Researcher: The target is TsaE, a tRNA threonylcarbamoyladenosine biosynthesis protein from Bacillota, with this sequence: MKTIKVITKTALQTKQLAEKLAGFLFAGSLITLSGQLGAGKTTFTQGLGKGLNIKKNITSPTFTLLKTYQGDLPLYHIDAYRLEGLNQDLGFEEYIDADGVCVIEWSHFISDLLPKKRINIEINILEDDSRELLITANGKEYERILDKLCIQ

The starting design is a 92-residue minibinder: ELSKTRIEYVQVDDNVRLKITIIRDFKNKQTIYLIADIVTDPETGQIDIDKYLFVIKEDEDPEKAVWDFPVGGYSATMSIEGDNPVIKLKPQ

Computed backbone of the complex, before any changes:
């Protein structure tokens, strides 16, 4: 398990970090995003989409559970915000085990359903309105991705 | 007996279909409406799926529930009549 810290000053820098990360992802990759409302979870996901050459706008309207996007790899964007207290398995393994990149916002609400092998990103808002991204890789393939992300 | 599931399909137009999964969850005393908006690109044949989640607890009146969500170029409004979801569509 490996953890790195990245500071971004703007939404553009957050997107650029995610775009770079997407270049190292493989089919079956799992990324979980946590952080308070407005921290940049969807901004990060938009950067992943850009790195996968997804042409559609990536959004999470109210009541959204899943959106699928086509790119160099498919992107399965899950927003688990509304799953708090639901106590139901709604078939998330279909997207986690698929041949694409699965990105889960608010993954804490379904943590018992998730494989431990993943990249977890905690996005914190700092006092100067910059962002701190704590990126934790669990599993050999994900640790190698973090190594590449640090070097370029 | 933990739950009952019912699945319904609605063809919206040539390229847009809804799959409506209704889960009566007796253990957690709730009804879950999972709406899959299945959109086929006519040029490429690519399929995009959006899913929306609505929940009604046992102590809530289902006939007071009204939800708005997008469906492949339409604005959808869902309400519940009896045991059935009713979806009205307007072009955006």
């Amino acid at each position: 398990m490996k953890t790195i810290k990245v500071i971004t000053k703007t939404a553009l820098q957050t997107k650029q970090l995610a775009e770079k990360l997407a270049g190292f992802l493989f089919a079956g990759s799992l990324i979980t995003l946590s952080g308070q409302l407005g921290a940049g979870k969807t901004t990060f996901t938009q950067g992943l989409g850009k790195g996968l050459n997804i042409k559609k706008n990536i959004t999470s309207p109210t009541f959204t559970l899943l959106k699928t996007y086509q790119g160099d790899l498919p992107l399965y964007h899950i927003d688990a915000y509304r799953l708090e207290g639901l106590n139901q398995d709604l078939g998330f393994e279909e997207y986690i085990d698929a041949d694409g990149v699965c990105v889960i916002e608010w993954s804490h609400f379904i943590s018992d359903l998730l494989p431990k092998k993943r990249i977890n990103i905690e996005i914190n808002i700092l006092e100067d309105d910059s962002r701190e991204l704590l990126i934790t890789a669990n599993g050999k393939e994900y640790e190698r991705i973090l190594d590449k992300l640090c070097i370029q | 007996e933990l739950s009952k599931t019912r699945i319904e399909y609605v063809q919206v137009d040539d390229n847009v279909r809804l799959k409506i999964t209704i889960i009566r969850d007796f253990k957690n005393k709730q009804t879950i409406y999972l709406i899959a908006d299945i959109v086929t690109d006519p040029e490429t044949g690519q399929i995009d799926i959006d899913k929306y989640l609505f929940v009604i607890k046992e102590d809530e009146d289902p006939e007071k529930a009204v939800w708005d969500f997008p469906v492949g170029g339409y604005s959808a409004t869902m309400s519940i009549e009896g045991d059935n979801p009713v979806i009205k569509l307007k072009p955006q």

How does it sit on the target?

Modeller: Every structure and outcome here is computed, with no experimental confirmation. The binder's fourth strand pairs with the target's backbone from Phe63 to Thr68. Along it, binder Asp48 and Asp50 form salt bridges with target Lys56 and Lys67, while binder Lys51 rests on target Leu66 and hydrogen bonds to target Tyr95. Binder Tyr52, Phe54 and Trp67 gather around target Phe63, and binder Ile32, Leu53 and Val55 meet target Leu86.

Researcher: Is mutating binder Asp48 to Glu expected to improve, impair or maintain binding?

Modeller: It likely impairs binding. Either acid forms the salt bridge with target Lys56, so the contacts don't explain the drop. The starting design remains the running best.

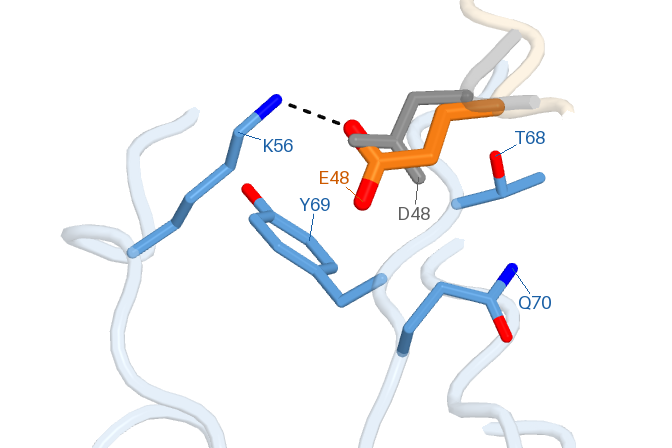
Binder Asp48 to Glu near target Lys56 and Gln70, with the old side chain gray, the new one orange and target residues blue. In every panel, a dashed line is a polar contact in that particular model; the description keeps to bonds found in a majority of the models.

Researcher: For binder Ile49 to Val, which way does predicted binding move?

Modeller: In neither direction. Both residues hydrogen bond to target Thr68 through their backbone, which plausibly makes one methyl group dispensable. Binder Asp50 gains a hydrogen bond to that threonine's backbone without evident benefit, and Ile49 stays.

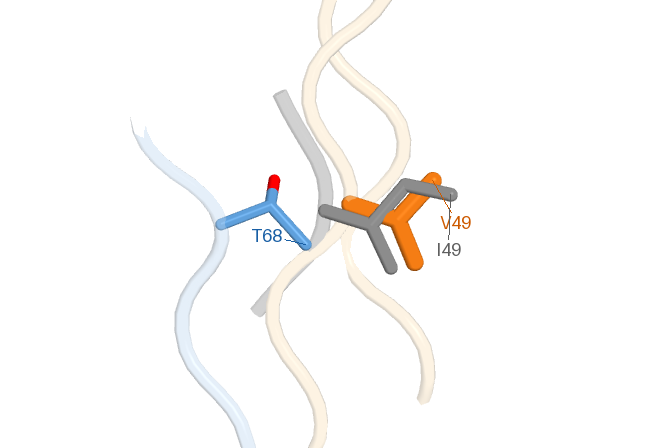
Binder Ile49 to Val beside target Thr68.

Researcher: How would you sort binder Lys51 to His: stronger, weaker or no change?

Modeller: A far weaker binder, by prediction. Lysine pairs its backbone with target Leu65 and Leu66, lies against Leu66 and reaches target Tyr95. With histidine, the binder cannot be placed reliably, so there are no new contacts to compare. A short, rigid polar ring may suit this site poorly. The mutation is dropped.

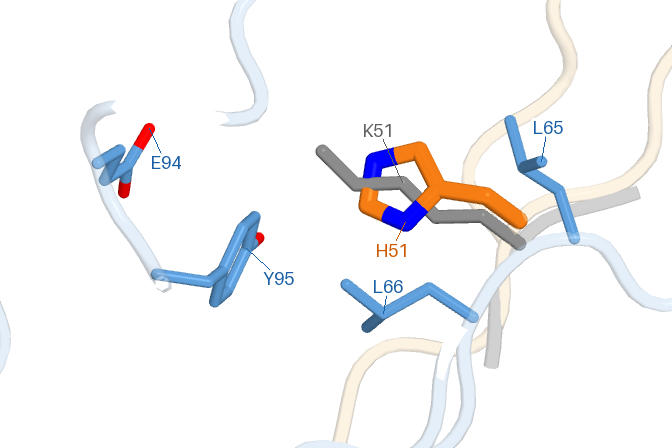
Binder Lys51 to His near target Leu65, Leu66 and Tyr95.

Researcher: Does binder Lys51 to Ile weaken or strengthen binding?

Modeller: It strengthens predicted binding, and this candidate becomes the running best. Isoleucine keeps the backbone pairing and gives up the side-chain hydrogen bond, nestling against target Leu65, Leu66 and Tyr95. A nonpolar residue branched at its beta carbon favors strands and probably suits this greasy patch. Elsewhere, binder Lys19 gains contacts with target Glu94 and Tyr95, and binder Ile23 meets target Gln88.

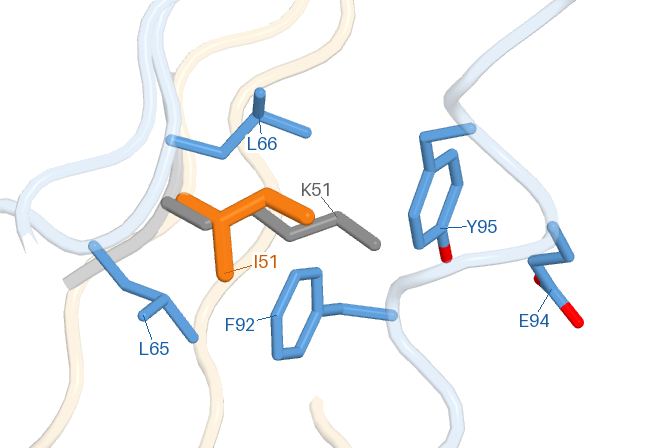
Binder Lys51 to Ile among target Leu65, Leu66, Phe92 and Tyr95.

Researcher: With Ile51 in place, any binding penalty from binder Asp48 to Glu?

Modeller: None predicted, and no bonus either. Glutamate keeps the salt bridge with target Lys56, now leans on that lysine and target Gln70, and hydrogen bonds to the Gln70 backbone. The same mutation is unfavorable in the starting design, so its effect seems to depend on the surrounding sequence. Asp48 stays.

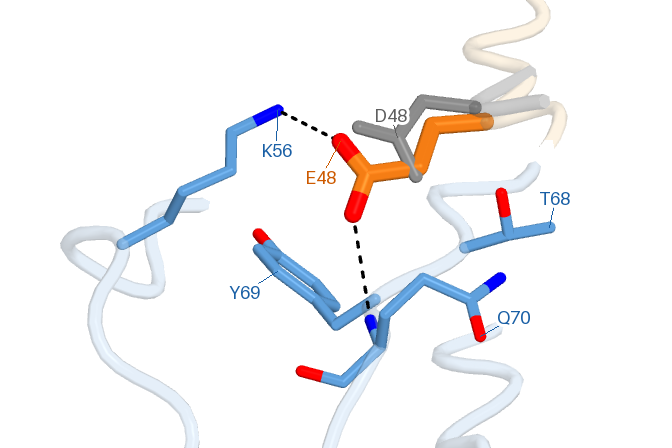
Binder Asp48 to Glu beside target Lys56 and Gln70.

Researcher: Would you expect binder Lys19 to Tyr to improve, impair or maintain binding?

Modeller: It likely impairs binding severely. From the second strand, lysine makes a salt bridge with target Glu94 and a hydrogen bond with target Tyr95, whereas tyrosine finds no lasting partner. Binder Ile23 also loses target Gln88 and Leu90, and binder Asn28 loses its bond to target Asn87. The cost may reflect that wider loosening as well as the missing charge. Lys19 is kept.

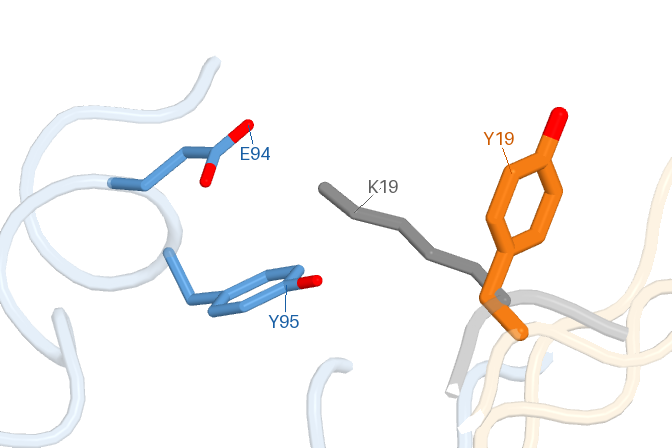
Binder Lys19 to Tyr near target Glu94 and Tyr95.

Researcher: Which direction does binding take with binder Ala36 to Ser and Ile51 to Met together?

Modeller: Downward: predicted binding deteriorates. Alanine, on the third strand, only grazes target Tyr95, and serine holds no consistent contact. Methionine keeps the backbone pairing and touches target Leu66 and Tyr95, but no longer packs against Leu65. Binder Lys19 loses both partners, and binder Ile23 loses target Gln88. This candidate can't apportion the blame, and neither mutation is carried forward.

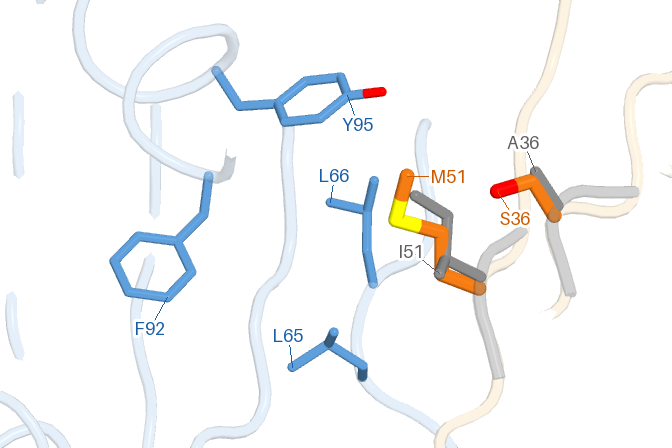
Binder Ile51 to Met and Ala36 to Ser near target Leu65, Leu66 and Tyr95.

Researcher: Where does binder Asn28 to Glu belong: stronger, weaker or no change?

Modeller: No change in modelled binding. This loop asparagine hydrogen bonds to the backbone of target Asn87, and glutamate bonds to and rests against that same residue. Binder Pro70 picks up target Pro61, while binder Lys19 loses its partners and binder Ile23 leaves target Leu90. Gains and losses may cancel, and the running best stands.

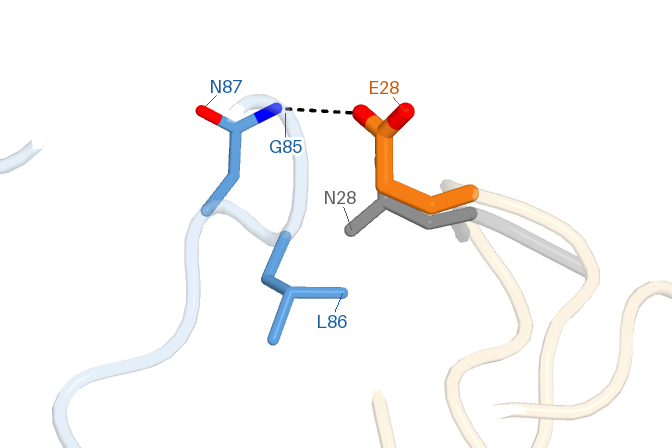
Binder Asn28 to Glu beside target Gly85, Leu86 and Asn87.

Researcher: Do binder Lys19 to Asp and Gln30 to Val jointly weaken or strengthen binding?

Modeller: They weaken it in the prediction. Aspartate loses lysine's links to target Glu94 and Tyr95, and its charge may repel the glutamate. On the third strand, valine cannot make glutamine's side-chain hydrogen bond to the backbone of target Leu86 and merely brushes that residue. Binder Asn28 trades its bond to target Asn87 for contact with Leu86, and binder Ile23 loses target Gln88 and Leu90. Either mutation could be responsible, and both are dropped.

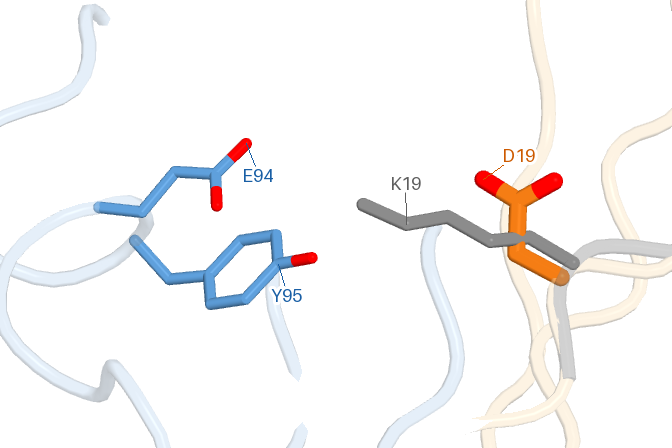
Binder Lys19 to Asp near target Glu94 and Tyr95.

Researcher: Is there a binding penalty from binder Asp50 to Glu?

Modeller: None; it's a predicted bonus, giving a new running best. Glutamate keeps the salt bridge and packing with target Lys67, and adds a hydrogen bond and packing with target Thr64. Its extra methylene probably lets one side chain serve both. The gain comes although binder Lys19 loses its partners and binder Ile23 loses target Gln88, so those contacts appear dispensable.

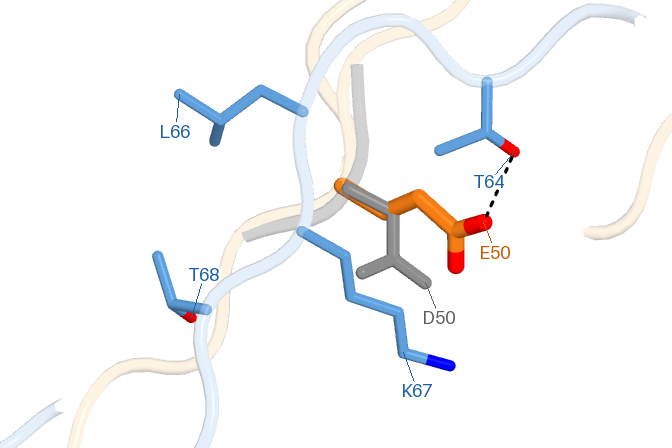
Binder Asp50 to Glu beside target Thr64 and Lys67.

Researcher: What is your estimate for binder Ile49 to Gln: does it improve, impair or maintain binding?

Modeller: It likely impairs binding. Glutamine preserves the backbone bonds to target Thr68 and adds a hydrogen bond to target Tyr95, but the backbone of binder Ile47 loses its bond to target Gln70. Perhaps a flexible polar residue steadies this strand less well than isoleucine or valine. Ile49 stays.

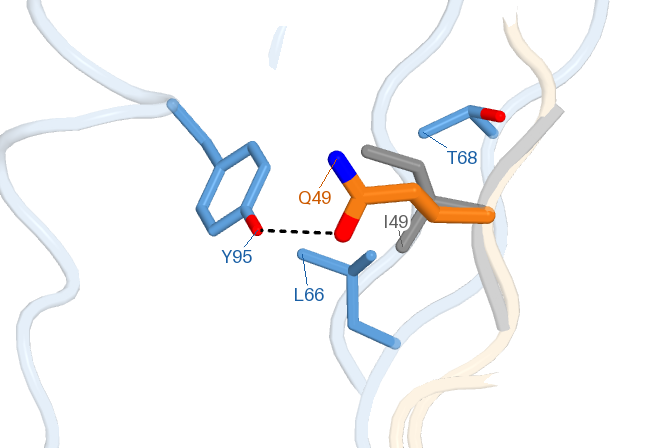
Binder Ile49 to Gln near target Leu66, Thr68 and Tyr95.

Researcher: Does binder Asn28 to His shift binding in either direction?

Modeller: No shift is predicted. In the running best, asparagine just skims target Leu86, Asn87 and Gln88, while histidine settles against Asn87. With glutamate also neutral, this loop position looks tolerant. Asn28 is retained.

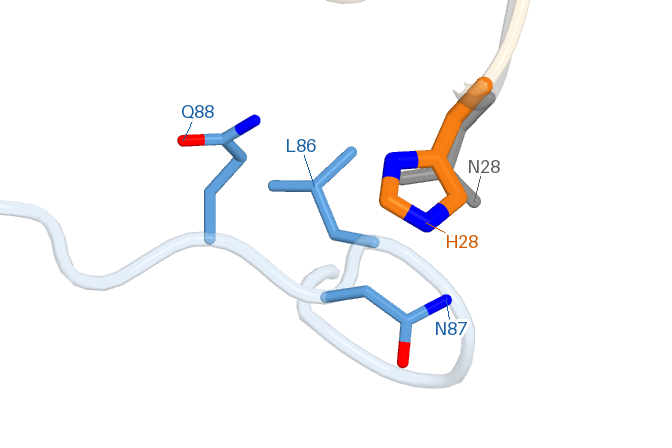
Binder Asn28 to His beside target Leu86, Asn87 and Gln88.

Researcher: Is binder Ile51 to Met, on its own, stronger, weaker or no change?

Modeller: A weaker binder, as modelled, so Ile51 stays. Both residues pair with the backbone of target Leu65 and Leu66 and lie against target Leu66 and Tyr95, though binder Leu34 now loses target Leu90. Methionine is thus unfavorable even without the serine mutation. I infer that isoleucine's compact, branched shape matters along with its hydrophobicity.

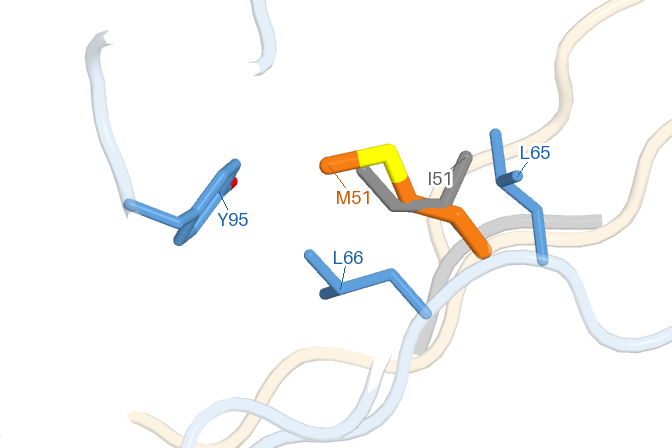
Binder Ile51 to Met near target Leu65, Leu66 and Tyr95.

Researcher: In the present running best, does binder Ile49 to Val weaken or strengthen binding?

Modeller: Neither; predicted binding is steady. The backbone bonds to target Thr68 persist, again suggesting that either beta-branched residue serves. The running best is unchanged.

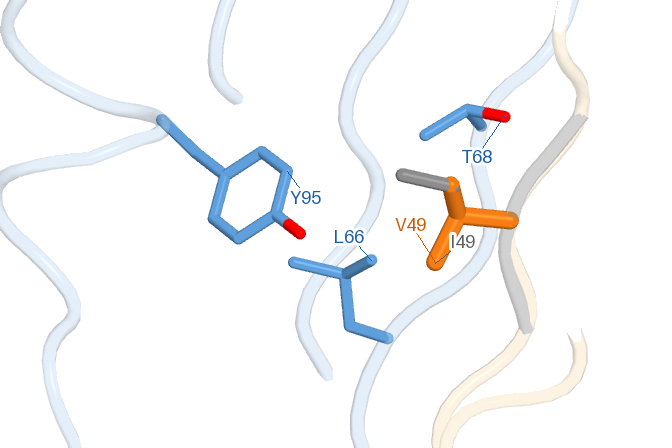
Binder Ile49 to Val near target Leu66, Thr68 and Tyr95.

Researcher: Any binding penalty from combining binder Tyr52 to Phe with Pro70 to Asp?

Modeller: None; the pair brings a computed bonus, and both join the running best. Phenylalanine sheds the hydroxyl but keeps a ring against target Phe63. Binder position 70, on the fifth strand, has no persistent target contact before or after. Replacing proline might help that strand, or the less polar ring might suit its neighbor, but the contacts neither explain the gain nor say which mutation earns it.

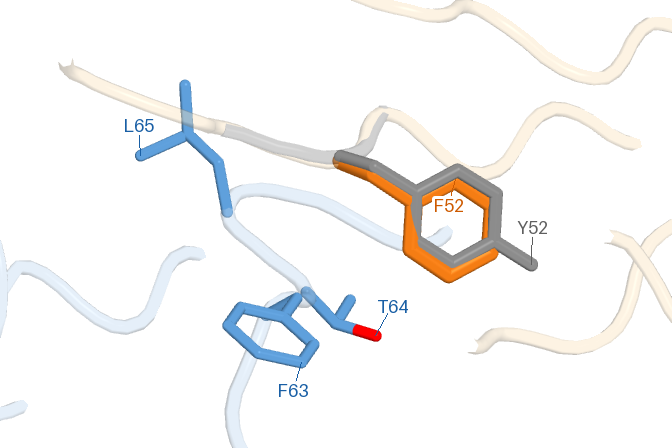
Binder Tyr52 to Phe beside target Phe63, Thr64 and Leu65.

Researcher: Are binder Asp48 to Ser and Phe52 to Val together likely to improve, impair or maintain binding?

Modeller: They likely impair it greatly, and no dependable bound arrangement emerges. In the running best, aspartate makes a salt bridge with target Lys56 and a hydrogen bond with target Gln70, while phenylalanine lies against target Phe63. Serine lacks the charge and valine the ring, so either loss, or both, could matter. Neither mutation is kept.

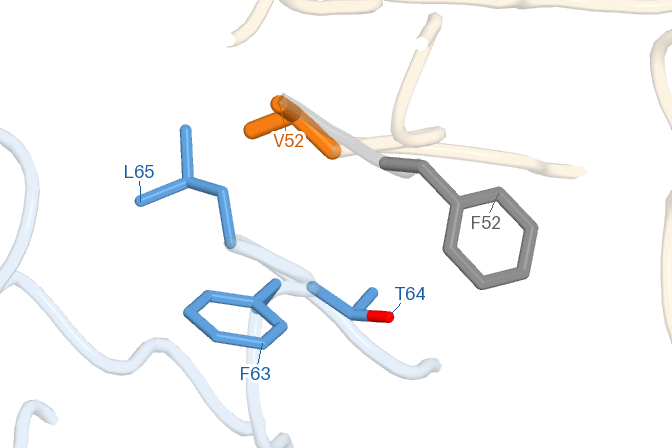
Binder Phe52 to Val beside target Phe63, Thr64 and Leu65.

Researcher: Which design is best overall?

Modeller: The binder carrying Lys51 to Ile, Asp50 to Glu, Tyr52 to Phe and Pro70 to Asp. Its predicted binding is far better than the starting design's, and its interface is modelled with confidence.

Its sequence is: ELSKTRIEYVQVDDNVRLKITIIRDFKNKQTIYLIADIVTDPETGQIDIEIFLFVIKEDEDPEKAVWDFDVGGYSATMSIEGDNPVIKLKPQ

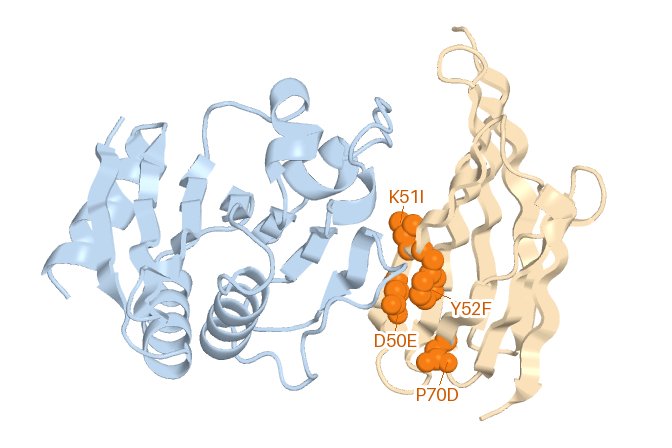
The whole final complex, with the target pale blue, the binder pale orange and side chains that differ from the start as orange spheres.

Researcher: What does this target want from a binder?

Modeller: The predictions favor a strand that pairs with the target's backbone from Phe63 to Thr68. On the binder, they favor isoleucine at 51 against target Leu66, isoleucine or valine at 49, and glutamate at 50, long enough to reach both target Thr64 and Lys67. An acid at binder 48 faces target Lys56, with no advantage from lengthening it.

The favored design also sets binder Phe52, Phe54 and Trp67 around target Phe63, and nonpolar binder Ile32, Leu34, Leu53 and Val55 against the patch of target Leu83, Leu86 and Leu90. Of those binder positions only 52 is varied, and never alone, so its preference for phenylalanine is tentative, as is the value of binder Asp70.

The predictions argue against histidine or methionine at binder 51, glutamine at 49, and removing the acid at 48 together with the ring at 52. They also favor keeping binder Lys19, even though its contacts come and go, while the binder's loop position 28 accepts glutamate or histidine without gain.